# Side-chain recognition between a minibinder and a chemotaxis methyltransferase

The target was the chemotaxis protein methyltransferase of Gammaproteobacteria.

Target sequence: MTTSTLRSSNYTALQPLADTEFNFFRQWLFQNSGITLNDSKKSLVSGRLSKRIAKLGLGSFSAYLKIIRSGDKEEAQVLLNILTTNETYFFREHKHFEFMQSVILPDLKQAGKVSVWSAAASTGEEAYTVALIMADAFGLHGPWSVTGTDINTEVLSIGQRAIYPIEASVKIPESYRKKYCLKGKGKDQGLFRICGELRKQVNFTQHNLMQPYAGTERFNLVFLRNVLIYFDLEEKKEILRHVMNSMTPGGWLLVGHSESITGYSERIKQYQPGCYRLIS

Starting binder sequence: MNFEELKEKIIESFGNVEPNEFVSLGDENVELSGYRDEDGKISYEYSRKKGFESFIKEFETDSLDEFIDFLEDLINSSEEFEKILSYFEN

Backbone model:
Amino acid sequence: MTTSTLRSSNYTALQPLADTEFNFFRQWLFQNSGITLNDSKKSLVSGRLSKRIAKLGLGSFSAYLKIIRSGDKEEAQVLLNILTTNETYFFREHKHFEFMQSVILPDLKQAGKVSVWSAAASTGEEAYTVALIMADAFGLHGPWSVTGTDINTEVLSIGQRAIYPIEASVKIPESYRKKYCLKGKGKDQGLFRICGELRKQVNFTQHNLMQPYAGTERFNLVFLRNVLIYFDLEEKKEILRHVMNSMTPGGWLLVGHSESITGYSERIKQYQPGCYRLIS
Amino acid sequence: MNFEELKEKIIESFGNVEPNEFVSLGDENVELSGYRDEDGKISYEYSRKKGFESFIKEFETDSLDEFIDFLEDLINSSEEFEKILSYFEN
């Protein structure tokens, strides 16, 4: 976003995003994702879409709106990606992973196979943080898997490639880096990659949290972290219902530090702040 | 660029990958990758972006010769030959 590509050969400056145009995109995003944009997000939407409008050679937000209204499925996905980009990092909220190692994994050791869901995986750092821990506890080829989902297909593509700036690796314990990370060479200087065998245990797929999970997996552990903040209460409850319906009885559910689902459903019981169990 | 030039780049870039290293050619649309995990097993991968969906690995082998043969067949059989080669010029 920092470097603008100017389309100044047309002397008609892009008019500011009108309230009616913003309301279209707000309503569209809600209809397609359940995410609520409040009025304070108008400048964010304007800034992100202006770059796309310039790239397409368009002269207005109304012209872009017409493309979206026409039902162009490819551009609709691009719009979703533009409006849902959020950053994350390895070992974000590290206390959850300490709790995973000390409480959750011992609890799950008799389960046979352990299936974990990173339900708003973004660029994949959460999913791979889980995989690092699983591999270290159960082996690279152990009976476990991680499913990473997101509505944004660009971030999932980054997660599938699993290539990150070397600076991002500082959050990863050195012993894990030595075992499970590859150092970039040549044009990949300054990059690292999650090793091939770990990547085989992590799958990424597109999913809208407002819909039931389409797969047949039942998850022993779900990370639903740093995503509920984008939804209003009724949407949060619907998301939680879909998540609970994909969990094993007695499964674990983690939400972000600034999030709470206490009191949302009688089907879950708080174990400690941010950590819940599905009551079988 | 022609295929012989790409082949030379592949041999130069992928011919001596050490344990715990990776190297790639291409970009987020089409990627060639060579890597060794800690156990020393070599892998060569061809991946590409498929539509507006995620990035997909379409071929994998542990033989550089097989990888080069696959790429030659892919490029020679493609009506978009020049477009495919352009992904590896940067």
């Amino acid at each position: 976003m920092t470097t603008s590509t100017l389309r100044s050969s047309n002397y008609t400056a892009l008019q500011p995003l009108a309230d009616t145009e913003f309301n279209f995109f707000r309503q569209w995003l809600f209809q397609n994702s359940g995410i609520t944009l409040n009025d304070s997000k108008k400048s964010l939407v304007s800034g992100r879409l202006s770059k796309r409008i310039a790239k397409l050679g368009l002269g207005s937000f109304s012209a872009y709106l017409k493309i979206i209204r026409s039902g162009d499925k490819e551009e609709a996905q691009v719009l979703l990606n533009i409006l849902t980009t959020n950053e994350t990092y390895f070992f974000r909220e590290h206390k959850h992973f300490e709790f995973m190692q000390s409480v959750i994994l011992p609890d799950l050791k008799q389960a046979g196979k352990v299936s974990v869901w990173s339900a708003a995986a973004s660029t994949g750092e959460e999913a791979y943080t889980v995989a690092l821990i699983m591999a270290d506890a159960f082996g690279l080829h152990g009976p476990w898997s991680v499913t990473g989902t997101d509505i944004n297909t660009e971030v999932l593509s980054i997660g599938q490639r699993a290539i990150y700036p070397i600076e991002a690796s500082v959050k990863i314990p050195e012993s894990y880096r030595k075992k499970y990370c590859l150092k970039g060479k040549g044009k990949d200087q300054g990059l690292f990659r999650i090793c091939g065998e770990l990547r085989k245990q992590v799958n990424f797929t597109q999913h809208n949290l407002m819909q039931p999970y389409a797969g047949t997996e039942r998850f022993n552990l779900v990370f639903l972290r740093n995503v509920l903040i984008y939804f209003d209460l009724e949407e949060k409850k619907e998301i939680l219902r879909h998540v609970m319906n994909s969990m094993t009885p007695g499964g674990w559910l983690l939400v972000g530090h600034s999030e709470s689902i206490t009191g949302y459903s009688e089907r879950i019981k708080q174990y400690q702040p941010g950590c819940y169990r599905l009551i079988s | 660029m022609n295929f012989e030039e790409l082949k030379e780049k592949i041999i130069e870039s992928f011919g001596n990958v050490e344990p715990n290293e990776f190297v790639s050619l291409g970009d987020e649309n089409v990627e060639l990758s060579g890597y060794r995990d800690e156990d020393g097993k070599i892998s060569y991968e061809y991946s590409r972006k498929k539509g507006f969906e995620s990035f997909i690995k379409e071929f994998e082998t542990d033989s550089l010769d097989e990888f080069i043969d696959f790429l030659e067949d892919l490029i020679n059989s493609s009506e978009e030959f020049e477009k495919i080669l352009s992904y590896f010029e940067n």

All structures and changes in binding described here were predicted by computation, and none was measured.

## 1. p.Asp37Ser + p.Phe52Lys

Binder Asp37, on strand 2, rested against target Cys195 and hydrogen-bonded to the backbone of Gly196 and Glu197. The binder's loop residue Phe52 lay against target Glu74 and Gln77, its backbone bonded to Thr153.

The pair was predicted to weaken binding, and the starting binder remained the parent sequence. Ser37 held no lasting contact, and Lys52 only grazed target Gln206. Either lost foothold could have been responsible.

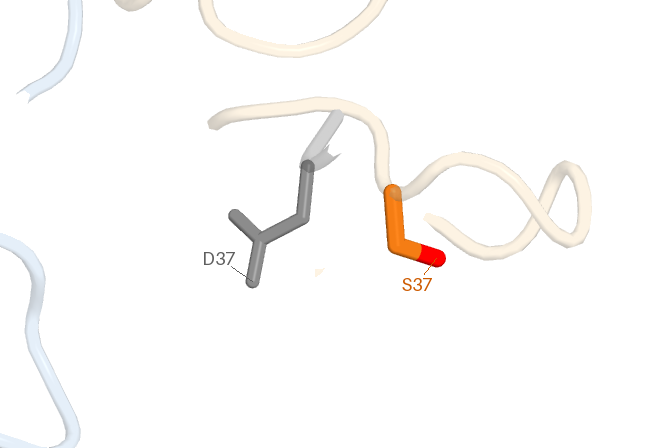
Mutation p.Asp37Ser, with the old binder laid onto the new pose, the old side chain gray and the new orange; target residues, elsewhere blue, are too distant to appear. Each close-up shows one of several predicted models, with close polar atoms joined by dashes; the discussion ignores those that don't recur across predictions.

## 2. p.Glu38Pro + p.Ser54Pro

Both binder residues sat in loops, Glu38 just reaching target Lys178 and Lys179, and Ser54 brushing target Leu156 and Gln160.

This design was superior by the score and became the parent sequence. Pro38 settled against target Lys179 and Leu182, and Pro54 against Thr153 and Leu156. Binder Tyr35 also gained packing and a hydrogen bond with target Arg199. The proline rings probably supplied nonpolar surface while stiffening the loops, although their contributions were not separated.

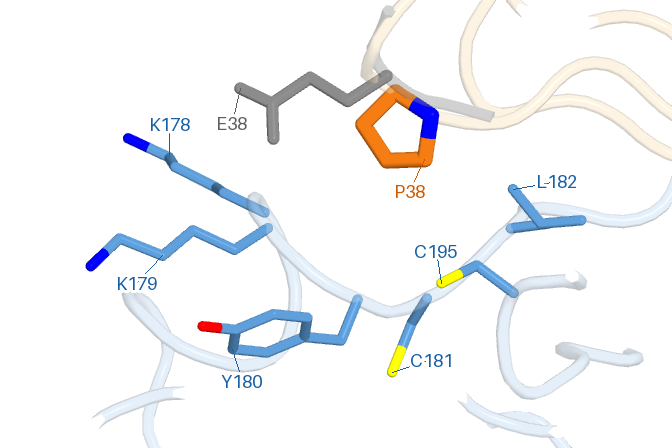
Mutation p.Glu38Pro beside target Lys178, Lys179 and Leu182.

## 3. p.Asp37Ser + p.Pro54Ser

Binder Asp37 bonded to the target backbone at Gly196 and Glu197, while Pro54 leaned on target Thr153 and Leu156.

The result was a predicted loss, and neither mutation was kept. Ser37 hydrogen-bonded to target Glu197 and Ser54 to Gln160, but binder Lys41 lost its salt bridge to Glu197. The new polar contacts apparently did not repay the surrendered bonds and packing.

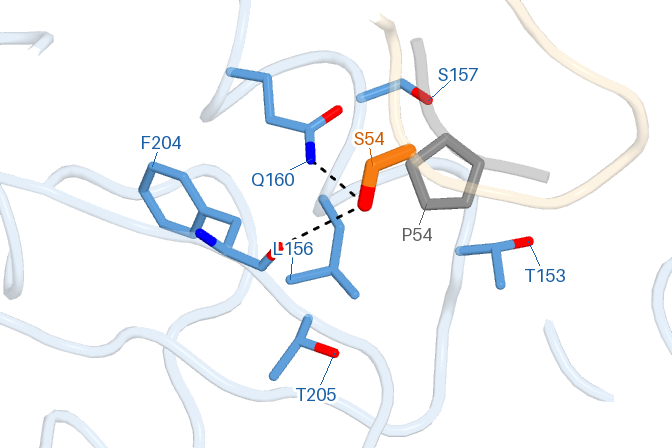
Mutation p.Pro54Ser with target Thr153, Leu156 and Gln160.

## 4. p.Phe22Arg + p.Glu45Ala

Binder Phe22, on strand 1, nestled among target residues including Ile163, Leu182, Leu191, Phe192 and Arg193, and paired its backbone with Lys183 and Lys185. Binder Glu45, on strand 3, formed a salt bridge with target Arg199.

A large predicted loss followed, and the parent sequence stood. The variant could not be placed reliably on the target, so its contacts were unknown. Arginine plausibly suited a partly nonpolar, positively bordered site poorly, but removing the glutamate may also have mattered.

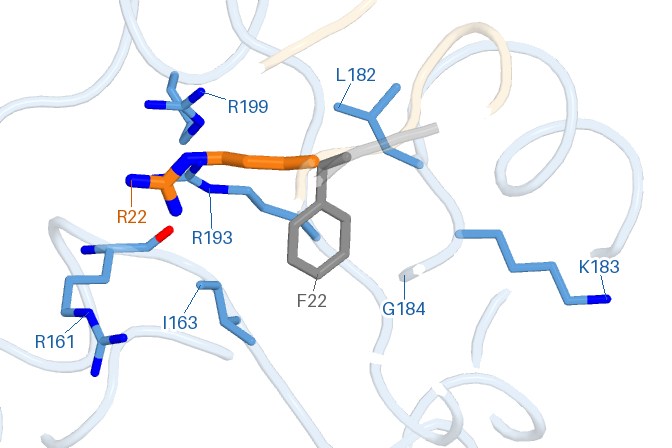
Mutation p.Phe22Arg, laid onto the earlier pose, among target Ile163, Leu182 and Arg193.

## 5. p.Ser24Thr

On binder strand 1, Ser24 hydrogen-bonded to target Asp188 through both backbone and side chain.

The mutation was predicted to strengthen binding and was carried forward. Thr24 preserved both bonds and added packing against Asp188. The binder backbone gained a bond from Gly26 to target Lys187 and lost one from Phe55 to target Gln160. Threonine's extra methyl group likely improved the fit without sacrificing the hydroxyl, and its branched shape favors strands.

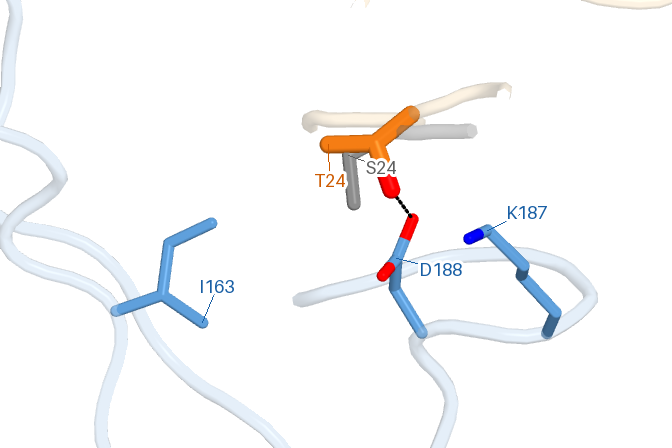
Mutation p.Ser24Thr near target Ile163, Lys187 and Asp188.

## 6. p.Asn20Gly + p.Lys57Leu

Binder Asn20 paired its backbone with target Lys183, and Lys57, on strand 4, lay near the similarly charged target Arg199.

Together the mutations were predicted to be harmless but not helpful, and were set aside. Gly20 kept the backbone bond, Leu57 made no persistent contact, and binder Glu60 gained a salt bridge to target Lys200. The seemingly better charge arrangement brought no evident benefit.

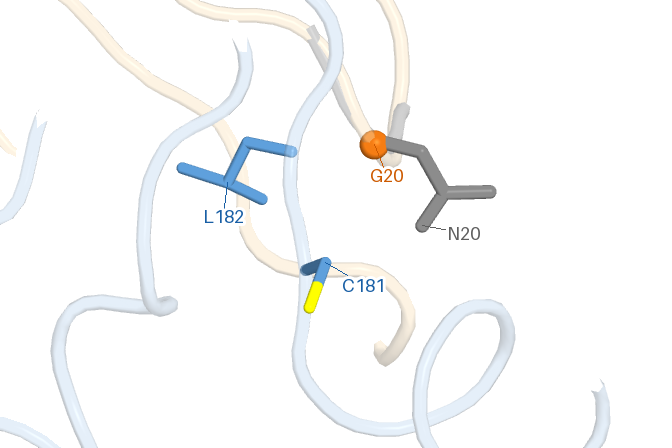
Mutation p.Asn20Gly beside target Cys181 and Leu182.

## 7. p.Glu31Pro + p.Glu45Leu

Both binder glutamates formed salt bridges, Glu31 with target Arg161, and Glu45 with target Arg193 and Arg199.

By the score, this design was inferior, and it was dropped. Pro31 had no stable partner, Leu45 merely skimmed its arginines, and binder Pro38 lost its packing. Removing negative charge opposite a basic patch was a likely cause, and proline may also have distorted strand 2.

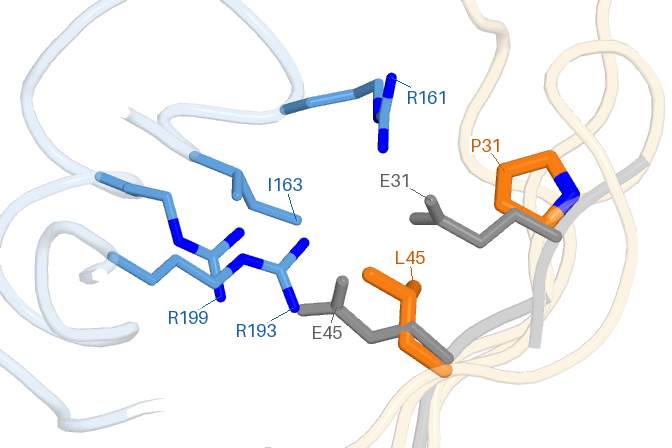
Mutations p.Glu31Pro + p.Glu45Leu with target Arg161, Arg193 and Arg199.

## 8. p.Glu21Asp + p.Glu60Met

Binder Glu21 lay along target Lys185 and formed a salt bridge with it, whereas Glu60 scarcely reached target Lys200.

Predicted binding was essentially unchanged, and the parent sequence stayed. Asp21 retained the packing without the bridge, and Met60 rested on Lys200. Binder Lys49 gained a bridge to target Glu154, while Glu45 lost its bridge to target Arg193. These exchanges may have cancelled out.

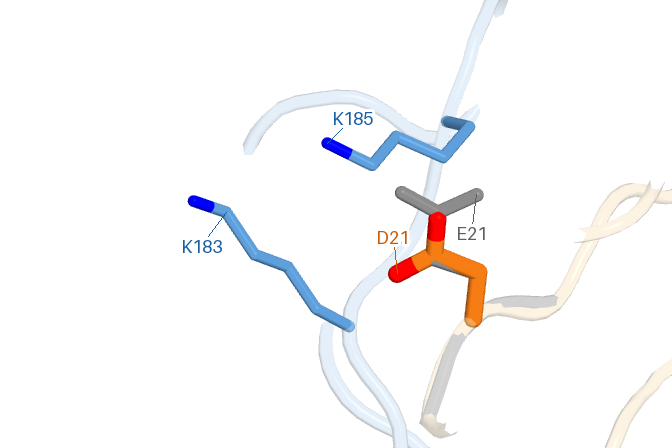
Mutation p.Glu21Asp with target Lys183 and Lys185.

## 9. p.Phe52Glu

Binder Phe52 lay against Glu74 and Gln77 on a target helix.

The mutation was neutral by the score and was not adopted. Glu52 kept those contacts, added target Val78 and made a backbone hydrogen bond to Thr153. An aromatic ring therefore seemed unnecessary here.

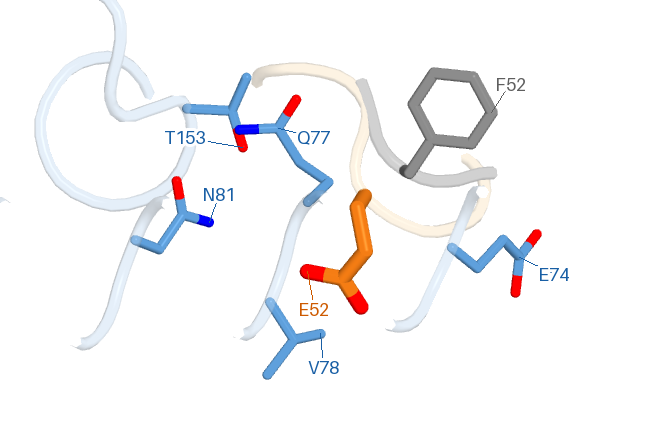
Mutation p.Phe52Glu near target Glu74, Gln77, Val78 and Thr153.

## 10. p.Asn20Gly + p.Ser47Gly

Binder Asn20 shared a backbone bond with target Lys183, while Ser47, on strand 3, had no regular target contact.

A predicted gain made this design the parent sequence. Neither glycine altered its own contacts. Elsewhere, binder Glu28 met target Arg161, Glu60 bridged to target Lys200, and Glu45 lost its bridge to target Arg193. These shifts did not clearly explain the gain. Gly20 had also appeared in neutral design 6, which suggested a role for Gly47 without isolating it.

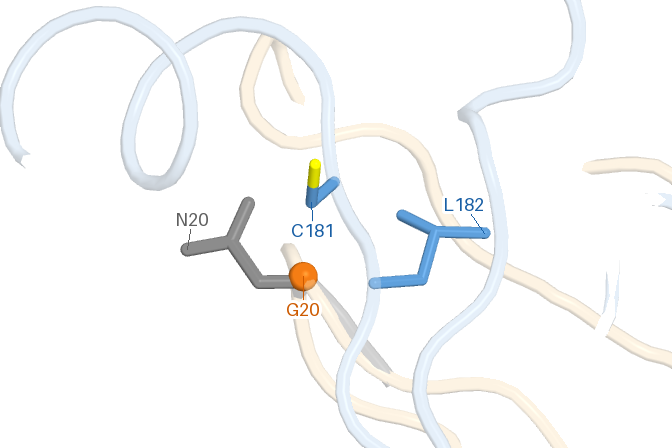
Mutation p.Asn20Gly with target Cys181 and Leu182.

## 11. p.Phe22Asp + p.Val23His

Binder Phe22 occupied the site around target Ile163, Leu182 and Phe192, and neighboring Val23 touched target Lys185.

The combination was predicted to be harmful and was discarded. Asp22 kept the backbone pairing and bridged to target Arg193, but lost much of the packing and sat near the negatively charged Asp188. His23 still touched Lys185, while binder Thr24 and Gly26 lost their bonds to target Lys187. A salt bridge was probably a poor substitute for the ring's broad contact, though histidine's share remained unknown.

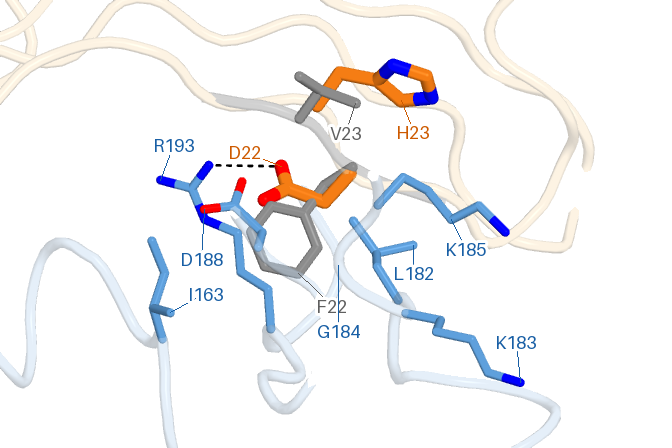
Mutations p.Phe22Asp + p.Val23His among target Leu182, Lys185, Asp188 and Arg193.

## 12. p.Gly20Asp + p.Glu28Ala

Binder Gly20 bonded to the backbone of target Lys183, and the loop residue Glu28 leaned against target Arg161.

Neither gain nor loss was predicted, so the parent sequence was retained. Asp20 and Ala28 preserved those contacts, suggesting that neither glycine at 20 nor a charge at 28 was essential.

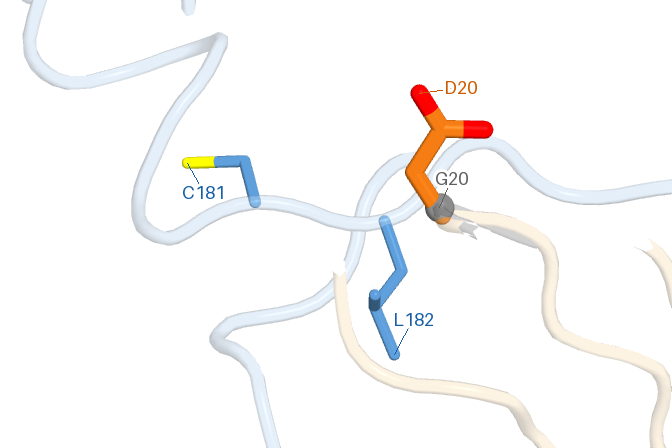
Mutation p.Gly20Asp beside target Cys181 and Leu182.

## 13. p.Leu25Met + p.Glu60Gly

Binder Leu25 made only glancing contact with target Lys187, and Glu60 formed a salt bridge with target Lys200.

The design was about level with the parent sequence by the score and did not replace it. Met25 remained marginal, and Gly60 lost hold of the target. The bridge to Lys200 thus appeared dispensable, as exposed ion pairs often are.

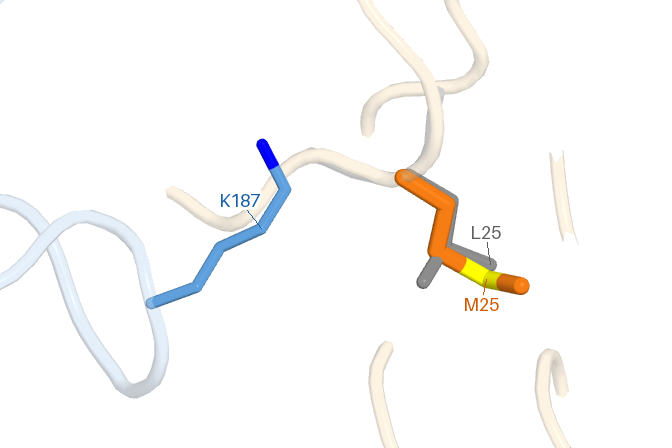
Mutation p.Leu25Met near target Lys187.

## 14. p.Val23Ile + p.Pro38Glu

Binder Val23 rested on target Lys185, and Pro38 on target Lys179 and Leu182.

These mutations were predicted to weaken binding and were not kept. Ile23 only brushed target Lys185 and Asp188, Glu38 hardly reached Lys178, and binder Tyr35 released target Arg199. This reversed several contacts gained in design 2, consistent with Pro38 organizing the region, although isoleucine may have contributed.

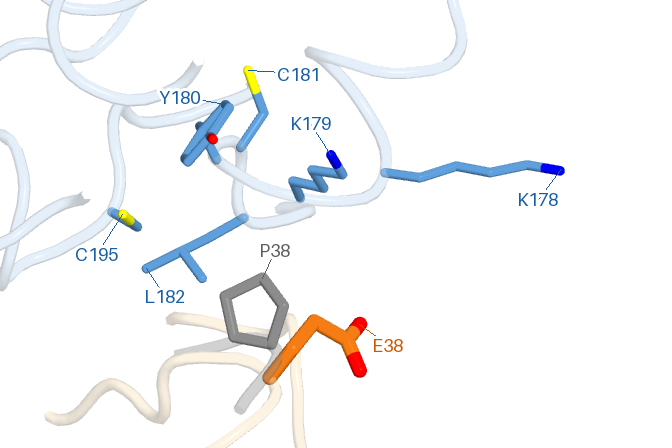
Mutation p.Pro38Glu with target Lys178, Lys179 and Leu182.

## What the predictions favored

Design 10 was the best overall and far superior to the start by the score. It carried p.Asn20Gly + p.Ser24Thr + p.Glu38Pro + p.Ser47Gly + p.Ser54Pro.

Final binder sequence: MNFEELKEKIIESFGNVEPGEFVTLGDENVELSGYRDPDGKISYEYGRKKGFEPFIKEFETDSLDEFIDFLEDLINSSEEFEKILSYFEN

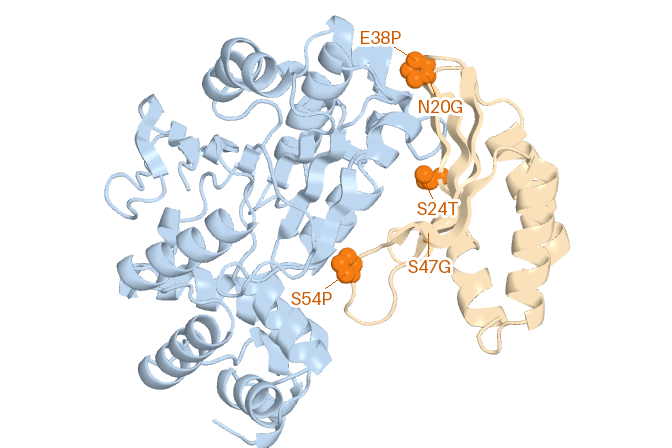
The final complex, with the target pale blue, the binder pale orange and side chains differing from the start as orange spheres.

The predictions favored a binder strand paired with the backbone of target Lys183 and Lys185, presenting phenylalanine at 22 to the site around Ile163 and Leu182, and threonine at 24 to Asp188. They also favored binder glutamates at 31 and 45 facing target Arg161, Arg193 and Arg199, aspartate at 37 bonding to the target backbone, and prolines at 38 and 54 for loop packing. Only the threonine's benefit was isolated by a single mutation.

Binder positions 20, 21, 25, 28, 57 and 60 tolerated the alternatives tried, and 52 accepted glutamate. On the evidence of paired mutations, the changes to avoid were charge at 22, loss of the acids at 31, 37 and 45, proline within strand 2, and returning the loop prolines to flexible polar residues.